Side-chain recognition between a nanobody and a helix-turn-helix domain

The helical face of the helix-turn-helix domain protein from Mucisphaera calidilacus posed a problem of mixed chemistry. Leucine, isoleucine and valine side chains lay among glutamates and small hydroxyl-bearing residues, beside a loop rich in arginine. A binder had to cover the nonpolar carbon without stranding the neighboring polar groups away from water.

Target sequence: MSLAQWASGVTMSAADGRERFPVPRQIVTELDLNEFLAVAEDLTTRRHLNANLRRYLSTISILIVEYQQREGYLSKHTATGVEALKLLKQSNHLTQQDLAEILQTSRSNVGRILTQKGRITADHARRLADHFQLRADLFLE

Starting binder, a 114-residue nanobody: DVQLQESGGGLVQAGGSLRLSCAASGSISGFFLVGWWRQAPGKEREFVARIILRTRKALADSVKGRFTISIDSAENTLALQMNRLKPEDTAVYYCFAVEYDLYWGQGTQVTVSS

Co-folded model of the target and the binder:
């Protein structure tokens, strides 16, 4: 049983009573990110934050920044979606067959994509994003 | 020790335009959430616009279609382009940013005369 299956929220004291917020956790998926971004947006649109909410905001902000730095590294070190794919293939020790399974295409089509004789489609980008827990637009040109 | 500095405020006639800028002591692109709030005399602060992760934009309903928020990469600033200004837009405009904490600028006055 994972921590995510145990956590449904945490009650925090707020200026106008008790409120429930997500338990802080490492941001791994886009769904995780969107959950904590929504909370950060809410807290930053309030006129006042008490000390408990300010500490909570600081905690989730660290998690958001860490996730952003991971994605920023890929964006900074790759100029194209194919370069991002090559970096991920190399760093994860994946074969062309592994990528073919991820993209649900043939190994030969993966070879065409990697040599820029084929394109990364929107469906390919979505599958890569799901697999690597990254944004799909990192792979699109 | 993040410092935010607004500029571009002033007096303008109704229907006119102004562009506000906000510079950070570091890089404005380093904040995952940046935006603008405003406070009219005798009123509470209200949200105007924000950008999350450099691309996810939102604007208050009262300014949609008139205001545009952006990051100016060349100047490394957060910008608020305000068009078709109304007297109701008269307020002090505050830049805000979030990294590990919430930071506010000191504000810049926008006055829209009829």

All structures and outcomes here were computed, and none was measured at the bench. Numbering runs sequentially along each chain, without an antibody scheme, and residues belong to the binder unless assigned to the target. The binder's three variable loops are CDR1, CDR2 and CDR3. Each design was made from, and compared with, the best one so far, called the working design.

1. L53G+K57I, both in CDR2, underperformed the starting design in silico. Leu53 had rested against target Leu37 and Gln68, whereas Lys57 had no stable partner. The variant could not be placed reliably on the target. Glycine removes a nonpolar side chain and loosens the backbone, a plausible cost, though the two replacements were not separated.

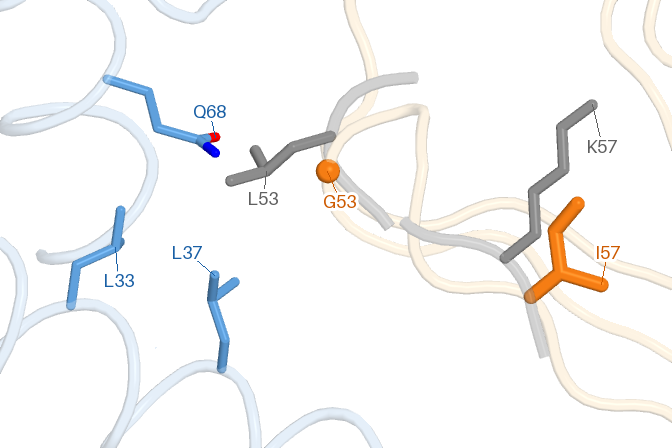
L53G+K57I near target Leu33, Leu37 and Gln68, with old side chains gray, new ones orange and target residues blue. These views use one predicted model apiece and draw its polar contacts as dashes; the description keeps to bonds found in a majority of the models.

2. R56S+Y100E also underperformed in silico. Arg56 in CDR2 had formed a salt bridge with target Glu30 and a hydrogen bond to target Asn34. Tyr100 in CDR3 had covered target Ile62 and Val65 while its backbone bonded to target Ser58. No dependable pose emerged, but serine lacks arginine's reach and charge, and glutamate suits a nonpolar patch poorly, so either could have been responsible.

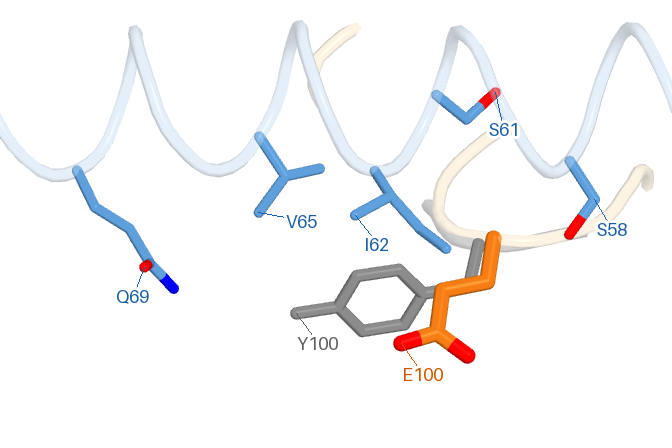
Y100E laid onto the earlier pose, near target Ser58, Ile62 and Val65.

3. With F32S+V98I, the binder underperformed the working design in silico. The CDR1 ring of Phe32 had lain across target Ala40, Ser61 and Ile64, while Val98 in CDR3 only grazed target Thr44 and Ser61. The new arrangement was uncertain. Loss of the ring seemed the likelier cause, although extra bulk at 98 could have contributed.

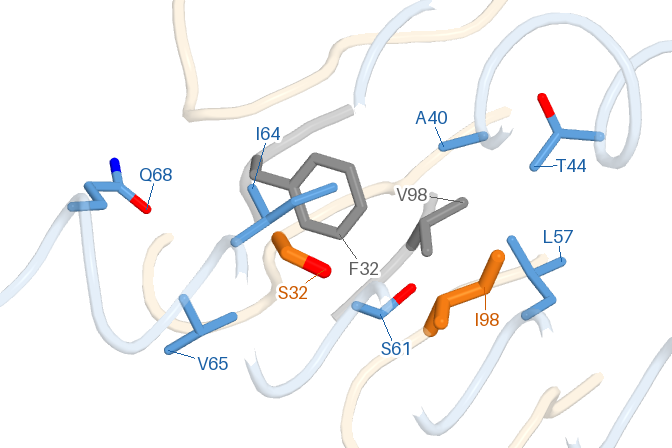
F32S+V98I near target Ala40, Thr44, Ser61 and Ile64.

4. The single CDR2 replacement I52F underperformed in silico. Ile52 had fitted against target Leu37 and Glu41, and phenylalanine left the model without a trustworthy pose. Since both side chains are nonpolar, the result suggested a problem of size or shape.

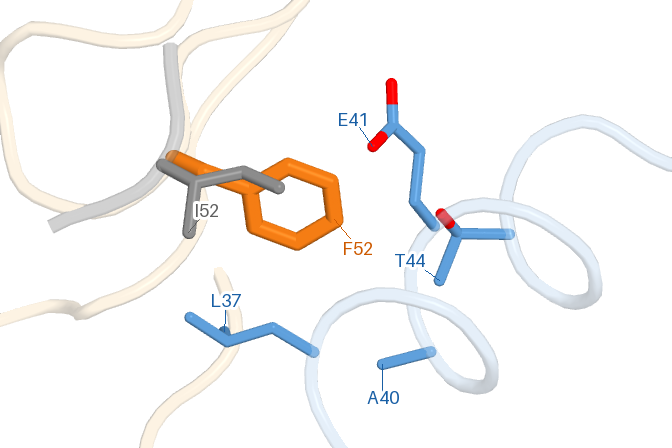
I52F beside target Leu37 and Glu41.

5. L33F+T55L underperformed in silico as well. Leu33 in CDR1 had packed against target Ala40 and Thr44, while Thr55 in CDR2 had no lasting contact. The variant's placement remained unresolved. A rigid ring may have fitted badly where leucine met the helix, but the effect of Leu55 was unknown.

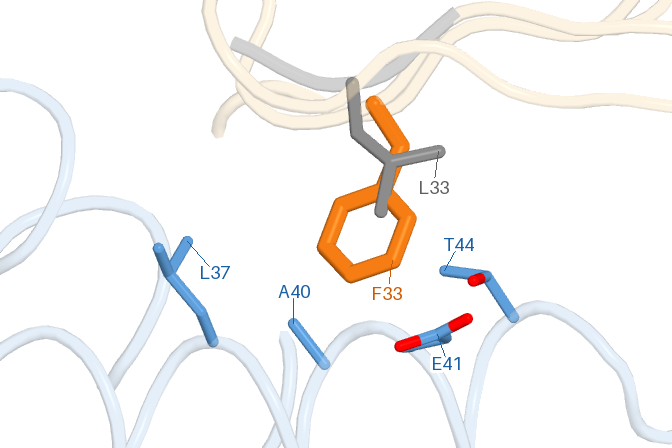
L33F laid onto the earlier pose, near target Ala40 and Thr44.

6. Combining L33K+D101E gave a design that underperformed in silico. Lysine brought a charge to the leucine's seat on target Ala40 and Thr44, and glutamate lengthened the CDR3 acid that had paired with target Arg54. With no credible pose to inspect, the cost of burying a charge was only one possible explanation.

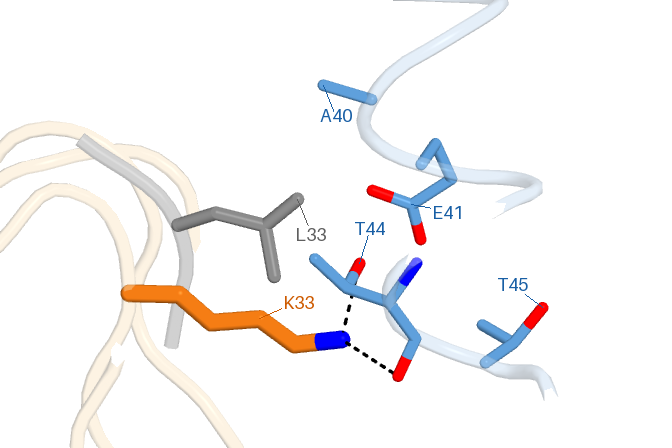
L33K near target Ala40, Glu41 and Thr44.

7. The pair F32L+L102F underperformed the working design in silico. It took the aromatic ring away from target Ala40, Ser61 and Ile64 and added one in CDR3, where Leu102 had only brushed target Arg54. The model settled on no clear pose. Leucine may have been a poor substitute for a broad, flat ring, or position 102 may have resisted change.

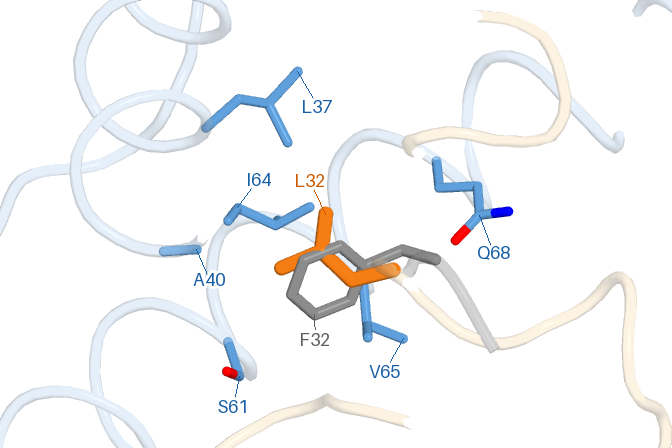
F32L laid onto the earlier pose, near target Ala40, Ser61 and Ile64.

8. F96L+D101W, two CDR3 replacements, underperformed in silico. Phe96 had leaned on target Thr44, and Asp101 had supplied the salt bridge to target Arg54. One side chain shrank while the other became large and uncharged, and without a reliable structure their effects could not be told apart.

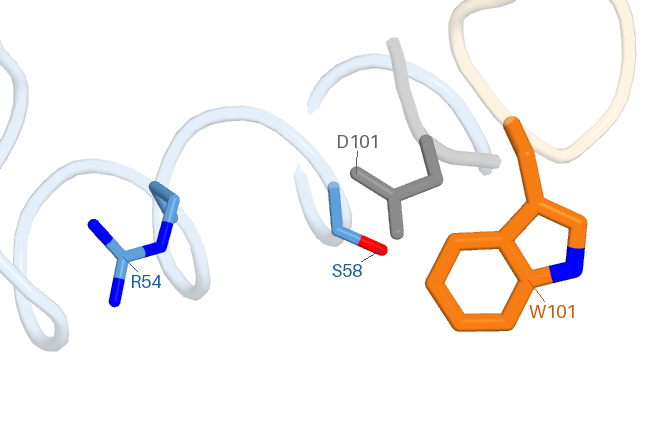
D101W near target Arg54 and Ser58.

9. L33R+D101L likewise underperformed in silico. Arginine replaced the leucine facing target Ala40 and Thr44, leucine replaced the acid facing target Arg54, and the pose was again indeterminate. Ring, amine and guanidinium had now each fared poorly at 33, suggesting a preference for compact aliphatic packing, although each came with a second replacement.

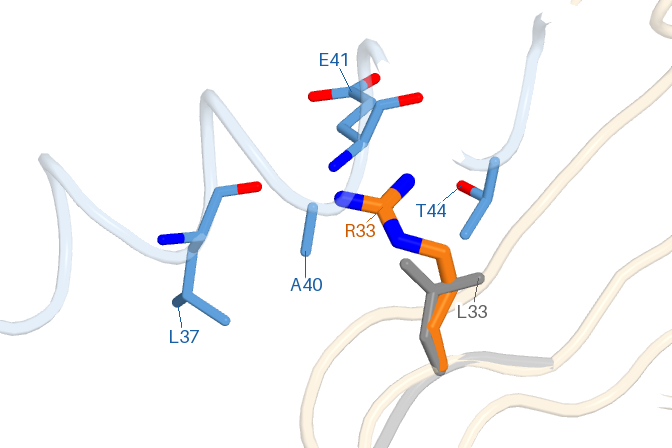
L33R laid onto the earlier pose, near target Ala40, Glu41 and Thr44.

10. E99N+D101S, both in CDR3, roughly matched the working design in silico and was not kept. Asn99 skimmed target Ser61 and Val65 as Glu99 had, while Ser101 gave up the salt bridge to target Arg54. That bridge therefore appeared dispensable, at least alongside Asn99, and its loss was a weak explanation for the earlier results at 101.

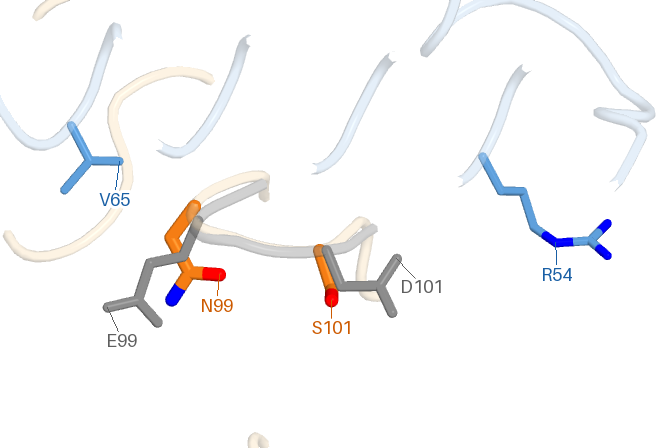
E99N+D101S near target Arg54 and Val65.

11. R50T in CDR2 performed about level with the working design in silico and was set aside. Arg50 had packed against target Glu41 and formed a salt bridge with it, whereas Thr50 offered a hydrogen bond. Leu33 gained contact with the same glutamate, and framework Arg45 bonded to the backbone of target Arg47, but Arg56 lost its bond to target Asn34. These gains and losses may have cancelled.

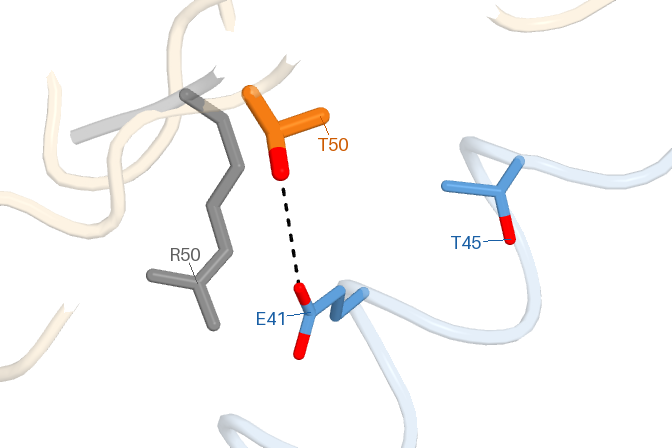
R50T near target Glu41 and Thr45.

12. F32Y+T55Y outperformed the working design in silico and took its place. Tyr32 retained the packing on target Ser61 and Ile64, reached target Leu37 and Val65, and hydrogen-bonded to that serine, though contact with target Ala40 lapsed. Tyr55 made only glancing contact with target Arg135. A ring bearing a hydroxyl suited a nonpolar patch containing a serine, so Tyr32 was the likelier contributor, but it was never tested alone.

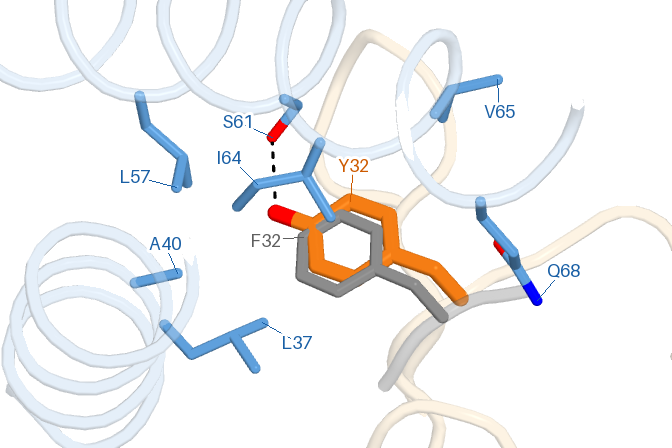
F32Y among target Leu37, Ala40, Ser61, Ile64 and Val65.

13. E99H outperformed the new working design in silico and was carried forward. Glu99 had scarcely reached target Ser61 and Val65, but His99 packed against the valine, and Tyr32 regained target Ala40. Asparagine had also removed the charge without evident benefit in design 10, so the gain probably owed something to the flat imidazole surface.

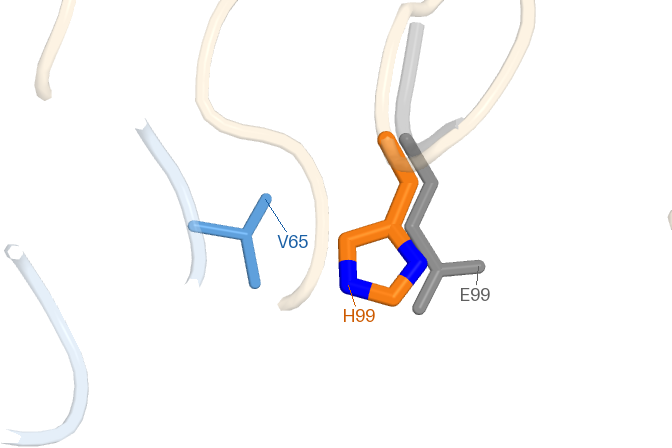
E99H beside target Val65.

14. By a wide margin, L102D underperformed in silico. In the working design, Leu102 hydrogen-bonded through its backbone to target Arg54, and with aspartate no convincing pose remained. Aspartate has the same backbone groups and might even have attracted the arginine, so this contact did not explain the result. The leucine may have helped to hold CDR3 in shape.

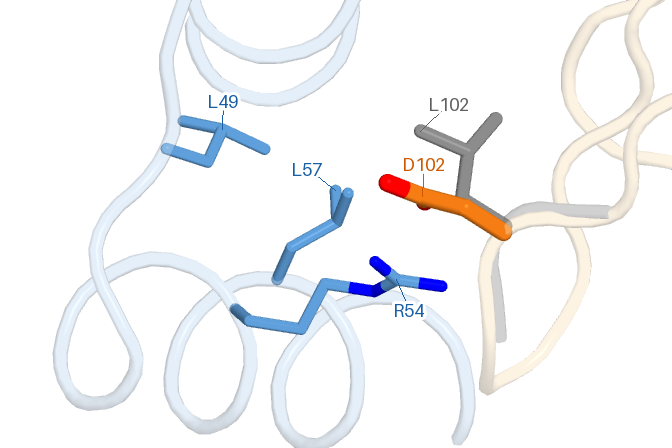
L102D laid onto the earlier pose, near target Leu49, Arg54 and Leu57.

15. Y100E+L102Q underperformed heavily in silico. The replaced residues had made backbone bonds to target Ser58 and Arg54, respectively, and the tyrosine ring had covered target Ile62 and Val65. The variant had no well-defined placement. The outcome echoed designs 2 and 14, consistent with a need for nonpolar surface at one or both positions.

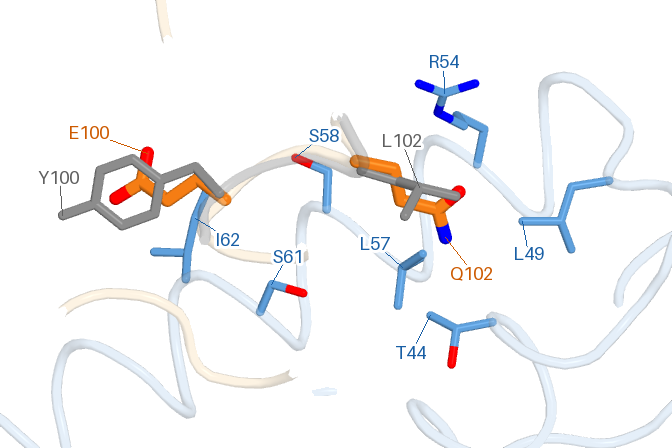
Y100E+L102Q laid onto the earlier pose, near target Arg54, Ser58 and Ile62.

16. Y32I+F96S greatly underperformed the working design in silico. The pose shifted, and Ile32 kept only target Ser61 and Ile64, losing the hydrogen bond and the packing on target Leu37, Ala40 and Val65. Ser96 lost a faint contact with target Thr44. Leu33 moved from target Ala40 to Glu41 and Leu102 met target Thr44, while His99 left target Val65. As with serine and leucine at 32, removal of the ring was a plausible cause, though again not an isolated one.

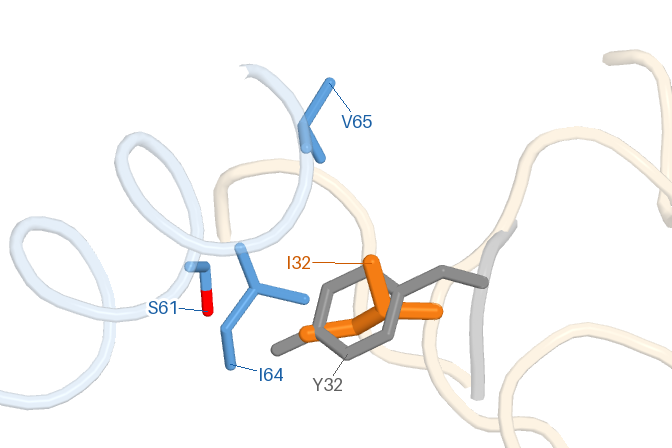
Y32I near target Ser61, Ile64 and Val65, with the old binder laid onto the new pose.

17. I52N+A58K, both in CDR2, outperformed the working design in silico and succeeded it. Asn52 exchanged isoleucine's packing on target Leu37 and Glu41 for a hydrogen bond to the glutamate. Position 58 had no persistent contact before or after. The pose shifted, Leu33 traded target Ala40 for Glu41 and Thr44, and the binder's Arg54 formed a salt bridge with target Glu30. A compact donor plausibly suited the site where phenylalanine had fared poorly, although Lys58 might have helped by adding positive charge toward an acidic surface.

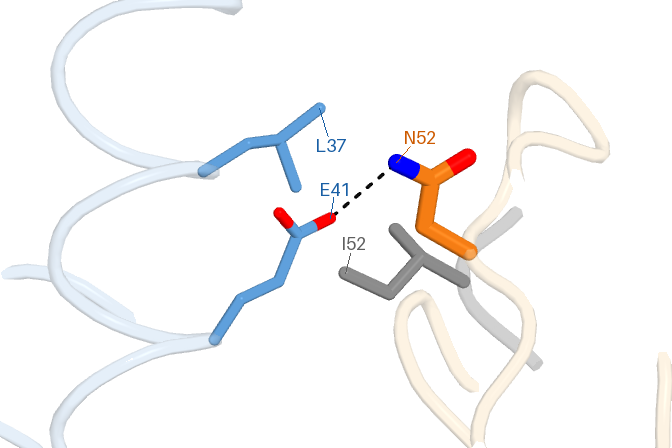
I52N beside target Leu37 and Glu41.

18. G30S in CDR1 neither outperformed nor underperformed appreciably in silico, and was not retained. Serine, like glycine, lay at the fringe of target Gln68, and its hydroxyl found no steady partner.

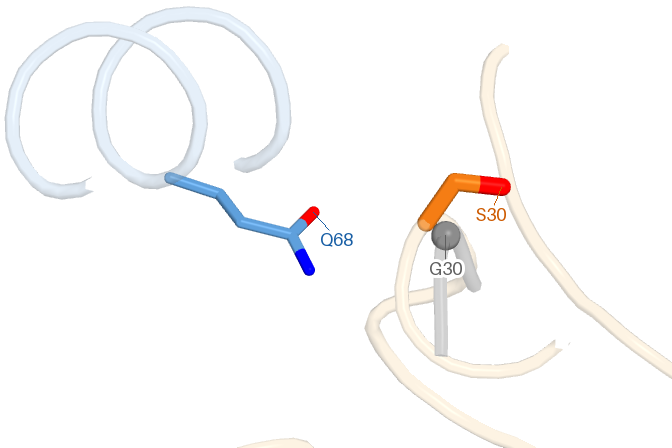
G30S beside target Gln68.

The best design overall was design 17, carrying F32Y+I52N+T55Y+A58K+E99H. It far outperformed the starting nanobody in silico, and its interface was predicted with confidence.

Final sequence: DVQLQESGGGLVQAGGSLRLSCAASGSISGFYLVGWWRQAPGKEREFVARINLRYRKKLADSVKGRFTISIDSAENTLALQMNRLKPEDTAVYYCFAVHYDLYWGQGTQVTVSS

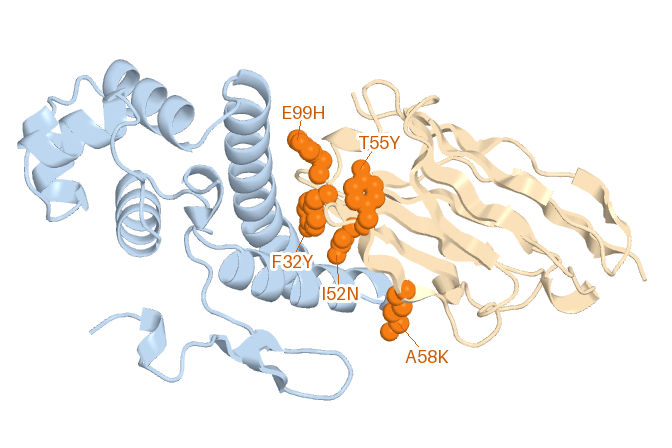
The final complex, with the target pale blue, the binder pale orange and the side chains that differ from the start shown as orange spheres.

The predictions favored a binder that covered the target's nonpolar patch with rings. Tyr32 spanned target Leu37, Ala40, Ile64 and Val65 and bonded to target Ser61, while His99 added cover on target Val65 and Tyr100 on target Ile62 and Val65. Leucines at 33 and 53 supplied aliphatic packing, the first on target Glu41 and Thr44, the second on target Leu37 and Gln68.

Around that core, the models favored donors and positive charges. Arg50 and Asn52 met target Glu41, the binder's Arg54 paired with target Glu30 and Glu71, and Arg56 bonded to target Asn34. Framework Trp37, Glu44, Arg45 and Phe47 held the target's stretch from Thr44 to Arg47 through packing, backbone bonds and a salt bridge. The side-chain salt bridges from 50 and 101 appeared negotiable.

The clearest replacements to avoid, each tested alone, were phenylalanine at 52 and aspartate at 102. On the weaker evidence of paired replacements, the predictions also disfavored losing the rings at 32, 96 and 100, putting a ring or positive charge at 33, and stripping the side chain from 53.